Designing a minibinder against a Cytophagales DUF6883 domain-containing protein

Target sequence: MNVRYSIVIEKAKITDYLLVWKEKNDKSVFLNHLGYYQNNWEDLQNDILNIVQNNEAIFQRNAPFGGTLHKVTGELKDKRVVTIWLLADDNSIFRFVTLYPEKH

Starting binder: MKYTKEEIMERIKEILEEMSEKSERVEEFKHQMEDFLKNSDDIELTIEAAIKFLKEERDENPEFYEEFEEKLKKLEELLENLLNQ

Structure prediction before any mutation:
């Protein structure tokens, strides 16, 4: 029987990080090109949720502050992306950490 | 002059931001640190974890060795200042 956990994608990760332009390590230009903006941030949240629900999570390493890190690769629109998730030590929460485009 | 916890957190984030363009693993660490600090005020553990992490990244990325060394010195100064408060 599979361990059950709650998937958490914090609004602030979407509205205050991913969709905010930064001079360094900007995610927002990439996401804007895919049609994600502040006024439809929920679409991005839902599409990230679809990635984690429909693709295999692959263990990467122990997390620096507890828990384990997992990679889930999927698509946002037609673009492949890597999403990174933290599984809490008690297996209760699978929390979105970040995403980036898949590299060759 | 003593630093508040918020000032220390911001300094750590600035230090890590400068290195995250060189490694997605630094970006991952930065966000895991931010998530940890939402539910904890253990700044000392956070700086110690960042120092350990950057030493590992320095060793794995010798072409950026001196840049990592510069950032490590800044984190070590922050830790020293915190411990002397």
């Amino acid at each position: 029987m599979n361990v059950r956990y709650s998937i958490v994608i914090e609004k602030a990760k979407i509205t205050d990080y991913l969709l905010v332009w930064k001079e360094k390590n900007d995610k927002s230009v990439f996401l804007n090109h895919l049609g994600y903006y502040q006024n439809n941030w929920e679409d991005l949240q839902n599409d990230i949720l679809n990635i984690v629900q429909n693709n295999e999570a692959i263990f990467q390493r122990n997390a620096p502050f507890g828990g384990t890190l997992h990679k889930v690769t999927g698509e946002l629109k037609d673009k492949r992306v890597v999403t990174i998730w933290l599984l809490a030590d008690d297996n209760s929460i699978f929390r979105f950490v970040t995403l980036y485009p898949e590299k060759h | 002059m003593k630093y508040t916890k918020e000032e220390i957190m911001e300094r750590i984030k600035e230090i890590l931001e400068e290195m995250s363009e060189k490694s997605e693993r630094v970006e991952e660490f930065k966000h895991q640190m931010e998530d940890f600090l939402k539910n904890s005020d253990d700044i000392e553990l956070t700086i110690e974890a960042a120092i350990k992490f950057l030493k590992e990244e320095r060793d794995e990325n010798p072409e950026f060795y001196e840049e990592f060394e510069e950032k490590l010195k800044k984190l070590e100064e922050l830790l020293e200042n915190l411990l002397n408060q």

All structures and binding effects described here are computed predictions, and none has been measured.

1. What does E28R/F36I do to the starting binder? Prediction: The modelled interface deteriorates sharply, with no reliable placement of the binder. In helix 2, Glu28 originally forms a salt bridge with target Arg61 and rests against Ile84, while Phe36 meets target Phe65. Charge repulsion from Arg61 or loss of the aromatic pairing could be responsible.

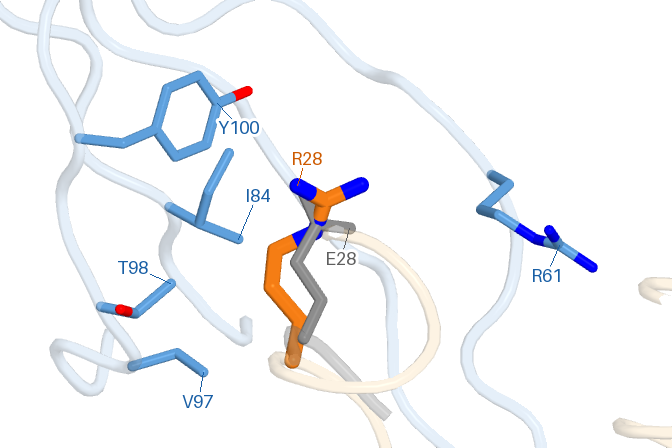
E28R near target Arg61 and Ile84, with the old side chain gray, the new one orange and target residues blue. In every panel, a dashed line is a polar contact in that particular model; the text follows the consensus of the predictions, so the two can differ.

2. How does E21M/F29L fare? Prediction: It is a far poorer predicted binder, and its position is uncertain. Glu21 in helix 1 originally lies against target Lys24, and Phe29 in helix 2 covers target Pro64 and Phe65. The pair removes both a charge and a ring, so neither edit can be singled out.

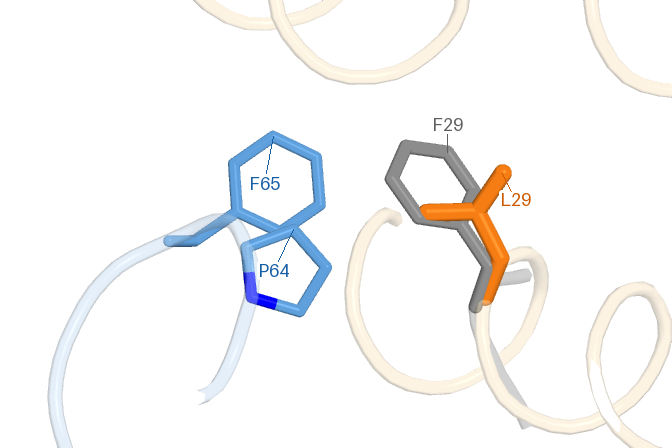
F29L beside target Pro64 and Phe65.

3. What happens with E17W/E21D in helix 1? Prediction: Affinity is expected to stay about the same, and the edits are not kept. Trp17 trades a salt bridge with target Lys22 for packing against target Lys24, which the shorter Asp21 only grazes. Binder Ser20 loses its hydrogen bond to target Asn25, while binder His31 gains contact with target Lys13.

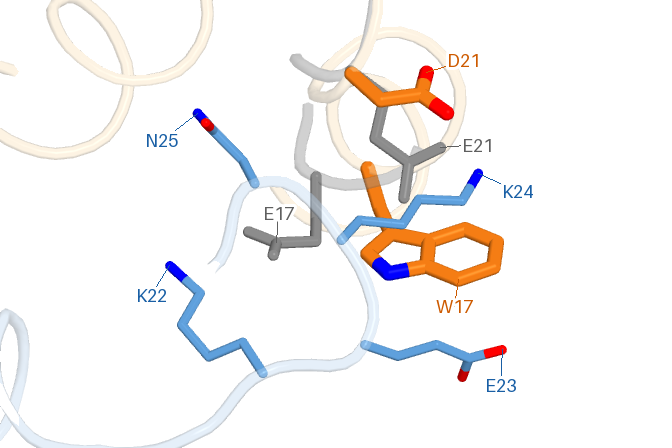
E17W/E21D beside target Lys22, Glu23, Lys24 and Asn25.

4. What is the effect of E24D in helix 2? Prediction: The design comes out level and is set aside. Asp24 stays against target Tyr100 but switches its salt bridge from target Lys27 to Lys103. Binder Glu27 takes over the pairing with Lys27, which may compensate.

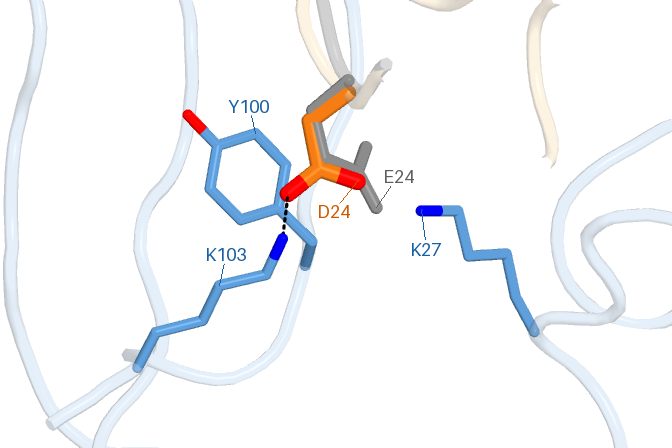
E24D with target Lys27, Tyr100 and Lys103.

5. How does E18D/E24T compare? Prediction: It comes out behind, without a dependable binding pose. Glu18 in helix 1 only brushes target Lys24 beforehand, whereas Glu24 engages target Lys27 and Tyr100. Threonine cannot form a salt bridge, a plausible cost, although E18D may also contribute.

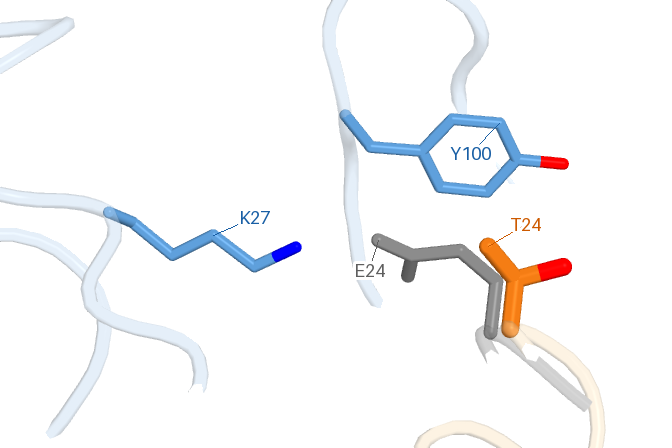
E24T near target Lys27 and Tyr100.

6. What follows from E28R/Q32N? Prediction: The pair is expected to reduce affinity greatly, and the model cannot settle on a pose. Arginine again replaces the acidic partner of target Arg61, while Asn32 shortens a helix 2 side chain that reaches target Pro64 and Leu69. Both Arg28 designs fare badly, suggesting repulsion, but each carries another edit.

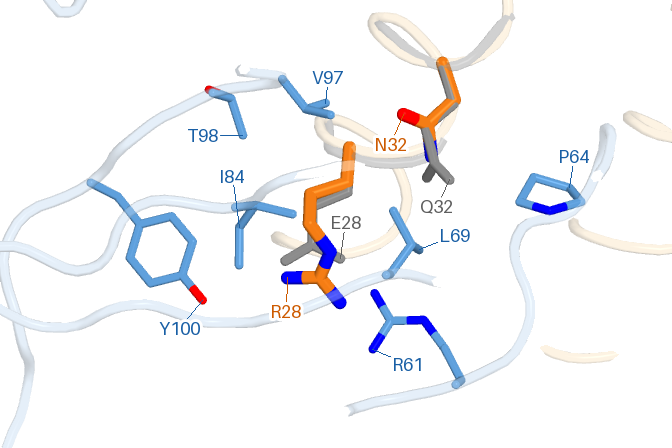
E28R/Q32N laid onto the earlier design's pose, near target Arg61, Pro64, Leu69 and Ile84.

7. What does H31N change in helix 2? Prediction: The modelled interface improves, making this the best design so far. Asn31 preserves histidine's hydrogen bonds to target Lys13 and Tyr17 and its packing on Tyr17, and adds contact with target Val97. The compact amide may fit better, even though binder Glu17 and Ser20 lose their bonds to target Lys22 and Asn25.

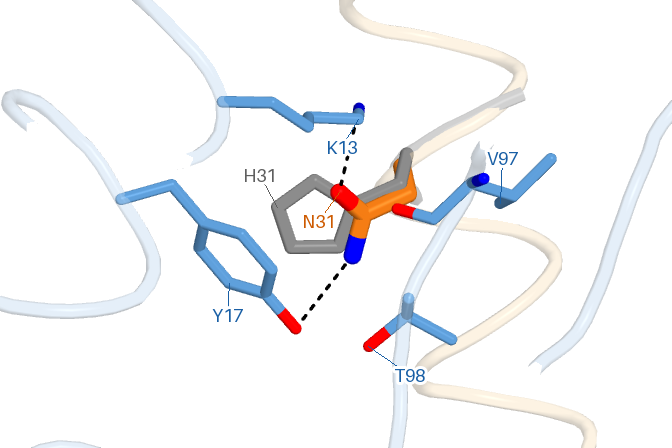
H31N among target Lys13, Tyr17, Val97 and Thr98.

8. With Asn31 in place, how does S20N do? Prediction: It is a poorer predicted binder and is dropped. This helix 1 position shifts from skimming target Asn25 to skimming target Lys24, and binder Glu21 loses its packing against that lysine. The larger side chain may disturb the fit along this loop.

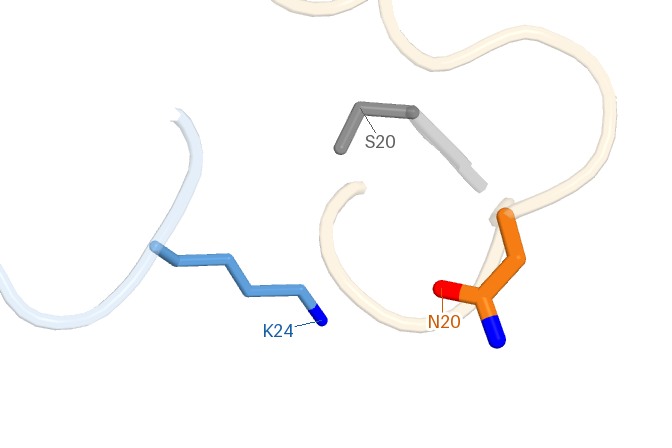
S20N near target Lys24, with the old binder laid onto the new pose.

9. What comes of E28I? Prediction: This edit is expected to enhance affinity and joins H31N in the best design so far. Ile28 gives up the salt bridge with target Arg61, keeps contact with target Ile84 and adds Leu69. Covering these nonpolar strand residues seems to outweigh both the lost charge pair and binder Asn31's lost packing against target Tyr17.

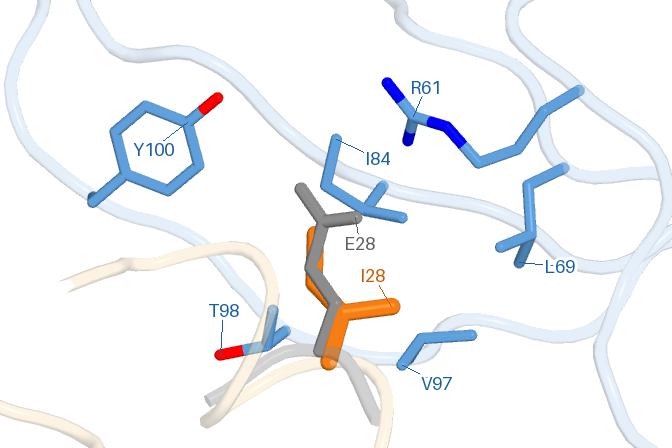
E28I with target Arg61, Leu69 and Ile84.

10. Where does E21Q/I28Q land? Prediction: It falls far behind the best design so far. Gln28 hydrogen-bonds to target Arg61 and still touches Ile84, but leaves Leu69. Gln21 stays against target Lys24 while losing its contacts with target Asn25, including a backbone hydrogen bond. Both sites may contribute to the decline.

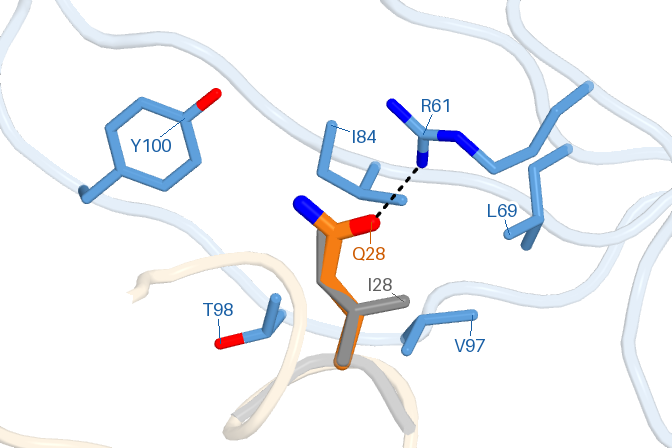
I28Q with target Arg61, Leu69 and Ile84.

11. What does A49P do in helix 3? Prediction: The modelled interface deteriorates severely. Pro49 touches target Phe65 as alanine does, and binder Thr46 joins it, so the contacts do not explain the result. Proline lacks a backbone hydrogen-bond donor and may distort the helix.

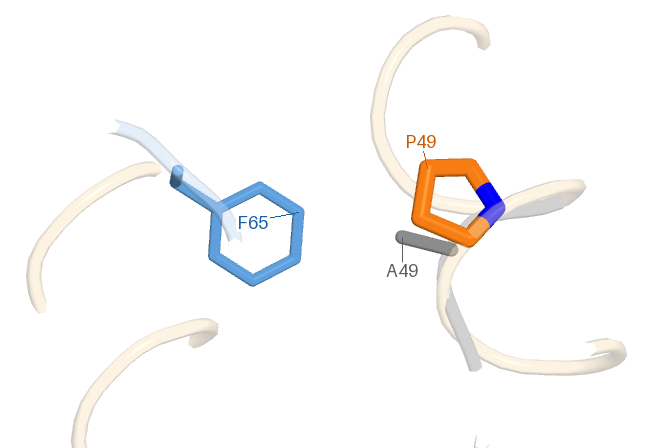
A49P beside target Phe65.

12. How does E21D/F53V perform? Prediction: It is a better predicted binder, and both edits carry forward. Asp21 retains contact with target Lys24 and the hydrogen bond to target Asn25's backbone. Position 53 in helix 3 has no lasting target contact with either side chain. Elsewhere, binder Glu18 gains a salt bridge with Lys24, binder Gln32 moves from target Leu86 to Phe65, and binder Asp35 loses its pairing with target Lys13. The binder may seat itself differently, but neither edit is tested alone.

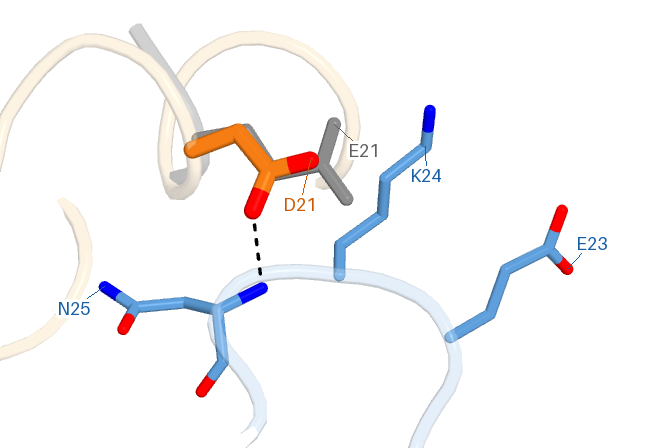
E21D beside target Glu23, Lys24 and Asn25.

13. What is the result of E24H? Prediction: It is expected to reduce affinity relative to the best design so far. His24 still rests on target Tyr100 but loses glutamate's hydrogen bond to target Asn25 and salt bridge with target Lys27. Binder Glu27 switches from target Lys22 to Lys27. Together with the aspartate and threonine designs, this suggests that position 24 favors a negative charge.

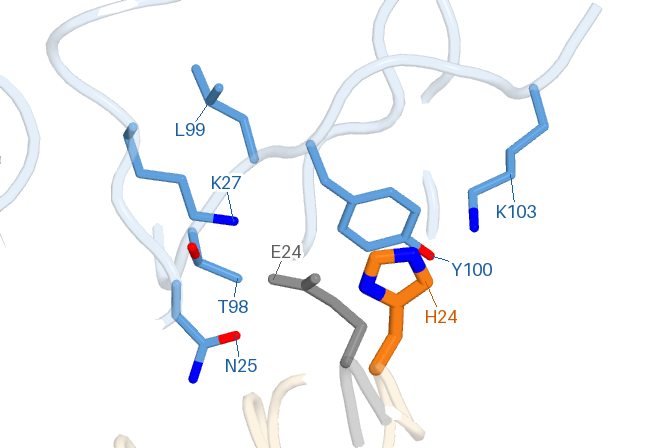
E24H near target Asn25, Lys27, Tyr100 and Lys103.

14. How does E17D turn out? Prediction: The modelled interface is about as good as before, and Glu17 stays. Aspartate keeps the charge but scarcely reaches target Lys24, against which glutamate packs. That contact appears to contribute little.

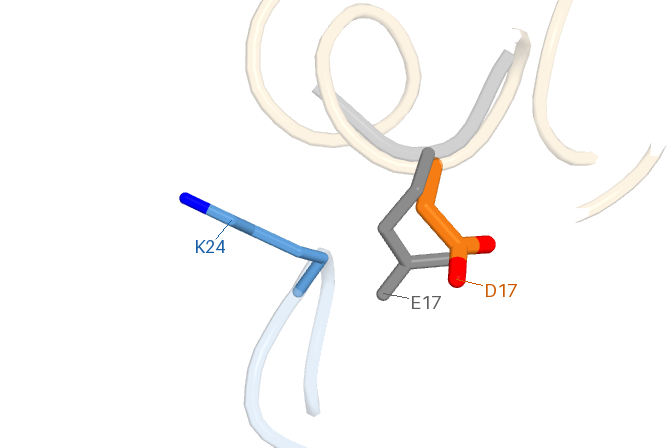
E17D near target Lys24.

15. What about F29Y? Prediction: It is a comparable predicted binder and is not adopted. Tyrosine covers target Pro64 and Phe65 as phenylalanine does, so the ring appears to serve with or without a hydroxyl. Binder Leu45 and Thr46 gain contact with Phe65, while binder Glu18 loses its salt bridge.

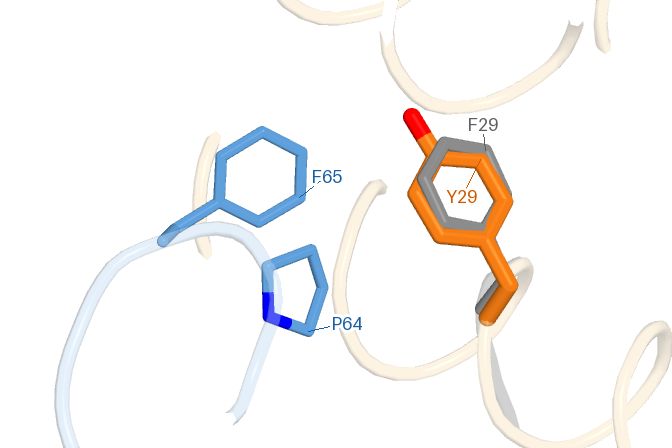
F29Y beside target Pro64 and Phe65.

16. What happens with A50I in helix 3? Prediction: The design comes out far behind. Neither side chain consistently touches the target, yet binder Glu18 loses its bond to target Lys24, and binder Glu24 its bonds to target Asn25 and Lys27. Binder Asp35 regains target Lys13. The bulkier isoleucine may shift the binder's helices and upset the interface indirectly.

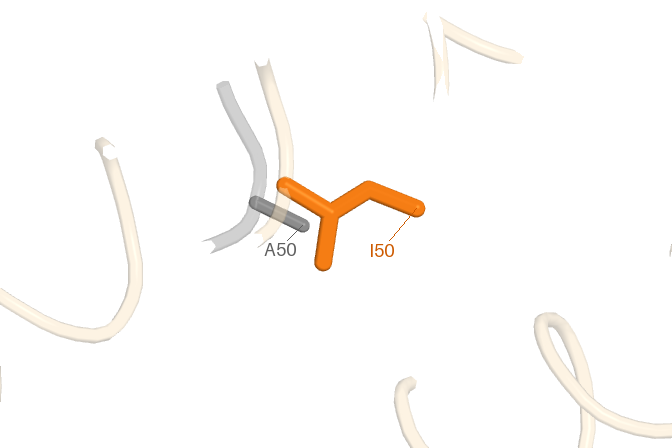
A50I, with no target residue close enough to be drawn.

17. How does M19A in helix 1 compare? Prediction: Expected affinity is essentially unchanged, and Met19 is retained. Neither methionine nor alanine keeps up contact with the target, which may explain the tolerance. Binder Leu45 picks up contact with target Phe65, without evident benefit.

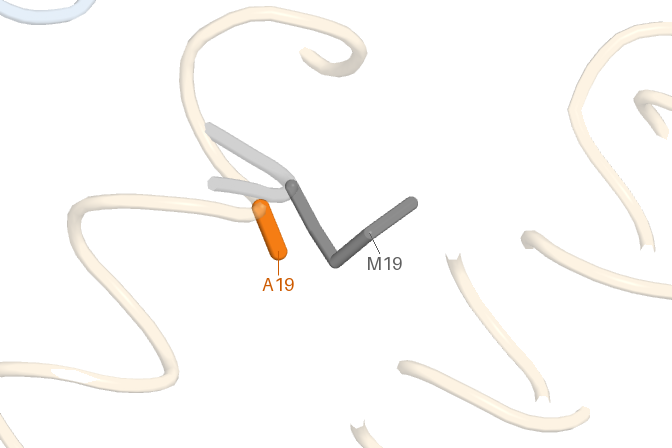
M19A, with no target residue near enough to be shown.

18. What does E18L/M33Y bring? Prediction: It is a much poorer predicted binder, with no trustworthy pose. Leucine removes the acid that pairs with target Lys24, and tyrosine adds bulk in helix 2 where Met33 just brushes target Phe65. Lost attraction or crowding could each play a part.

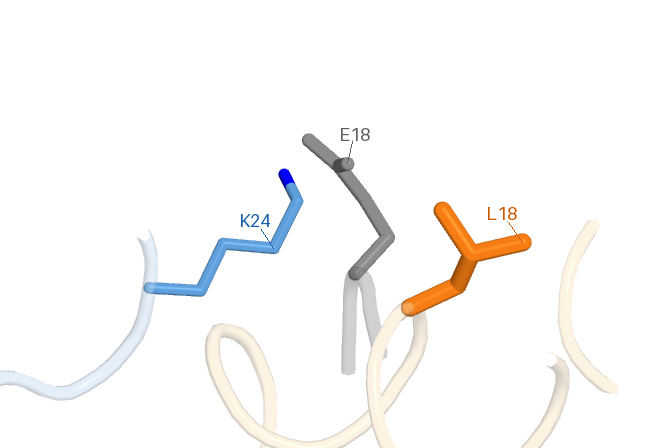
E18L near target Lys24.

The best design overall carries E21D/E28I/H31N/F53V. It is a far better predicted binder than the start, and its interface is modelled with confidence.

Final binder: MKYTKEEIMERIKEILEEMSDKSERVEIFKNQMEDFLKNSDDIELTIEAAIKVLKEERDENPEFYEEFEEKLKKLEELLENLLNQ

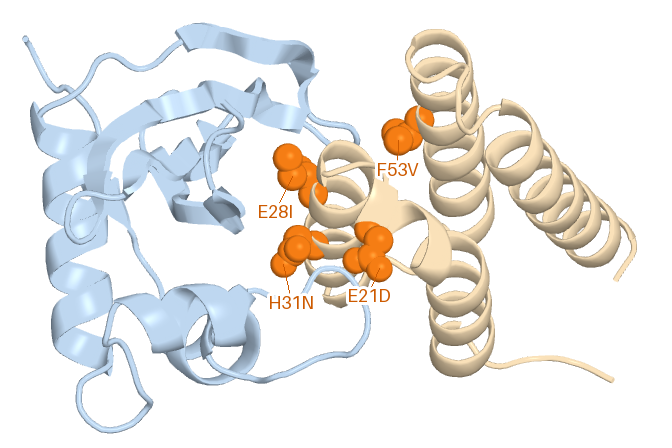
The final complex, with the target pale blue, the binder pale orange and side chains that differ from the start as orange spheres.

What does this target want from a binder? The predictions favor an interface carried mainly by helix 2, with nonpolar Ile28 against target Leu69 and Ile84 and a compact amide, Asn31, hydrogen-bonded to target Lys13. Each is supported by a single edit. Phenylalanine or tyrosine at binder position 29 covers target Pro64 and Phe65, and binder Gln32, Phe36 and Ala49 also meet Phe65.

Toward the target's lysines, the predictions favor acids: glutamate or aspartate at binder position 24, beside target Lys27 and Tyr100. The final binder also pairs Glu27 with target Lys22 and sets Glu18 and Asp21 against target Lys24, while small Ser20 lies by target Asn25. Binder positions 17 and 19 appear tolerant.

The predictions disfavor Asn20, His24, Pro49 and Ile50 in the binder, the last even without direct target contact. Arginine or glutamine at position 28, and removing the acid at 18 or 21, also look risky, though that evidence comes only from paired edits.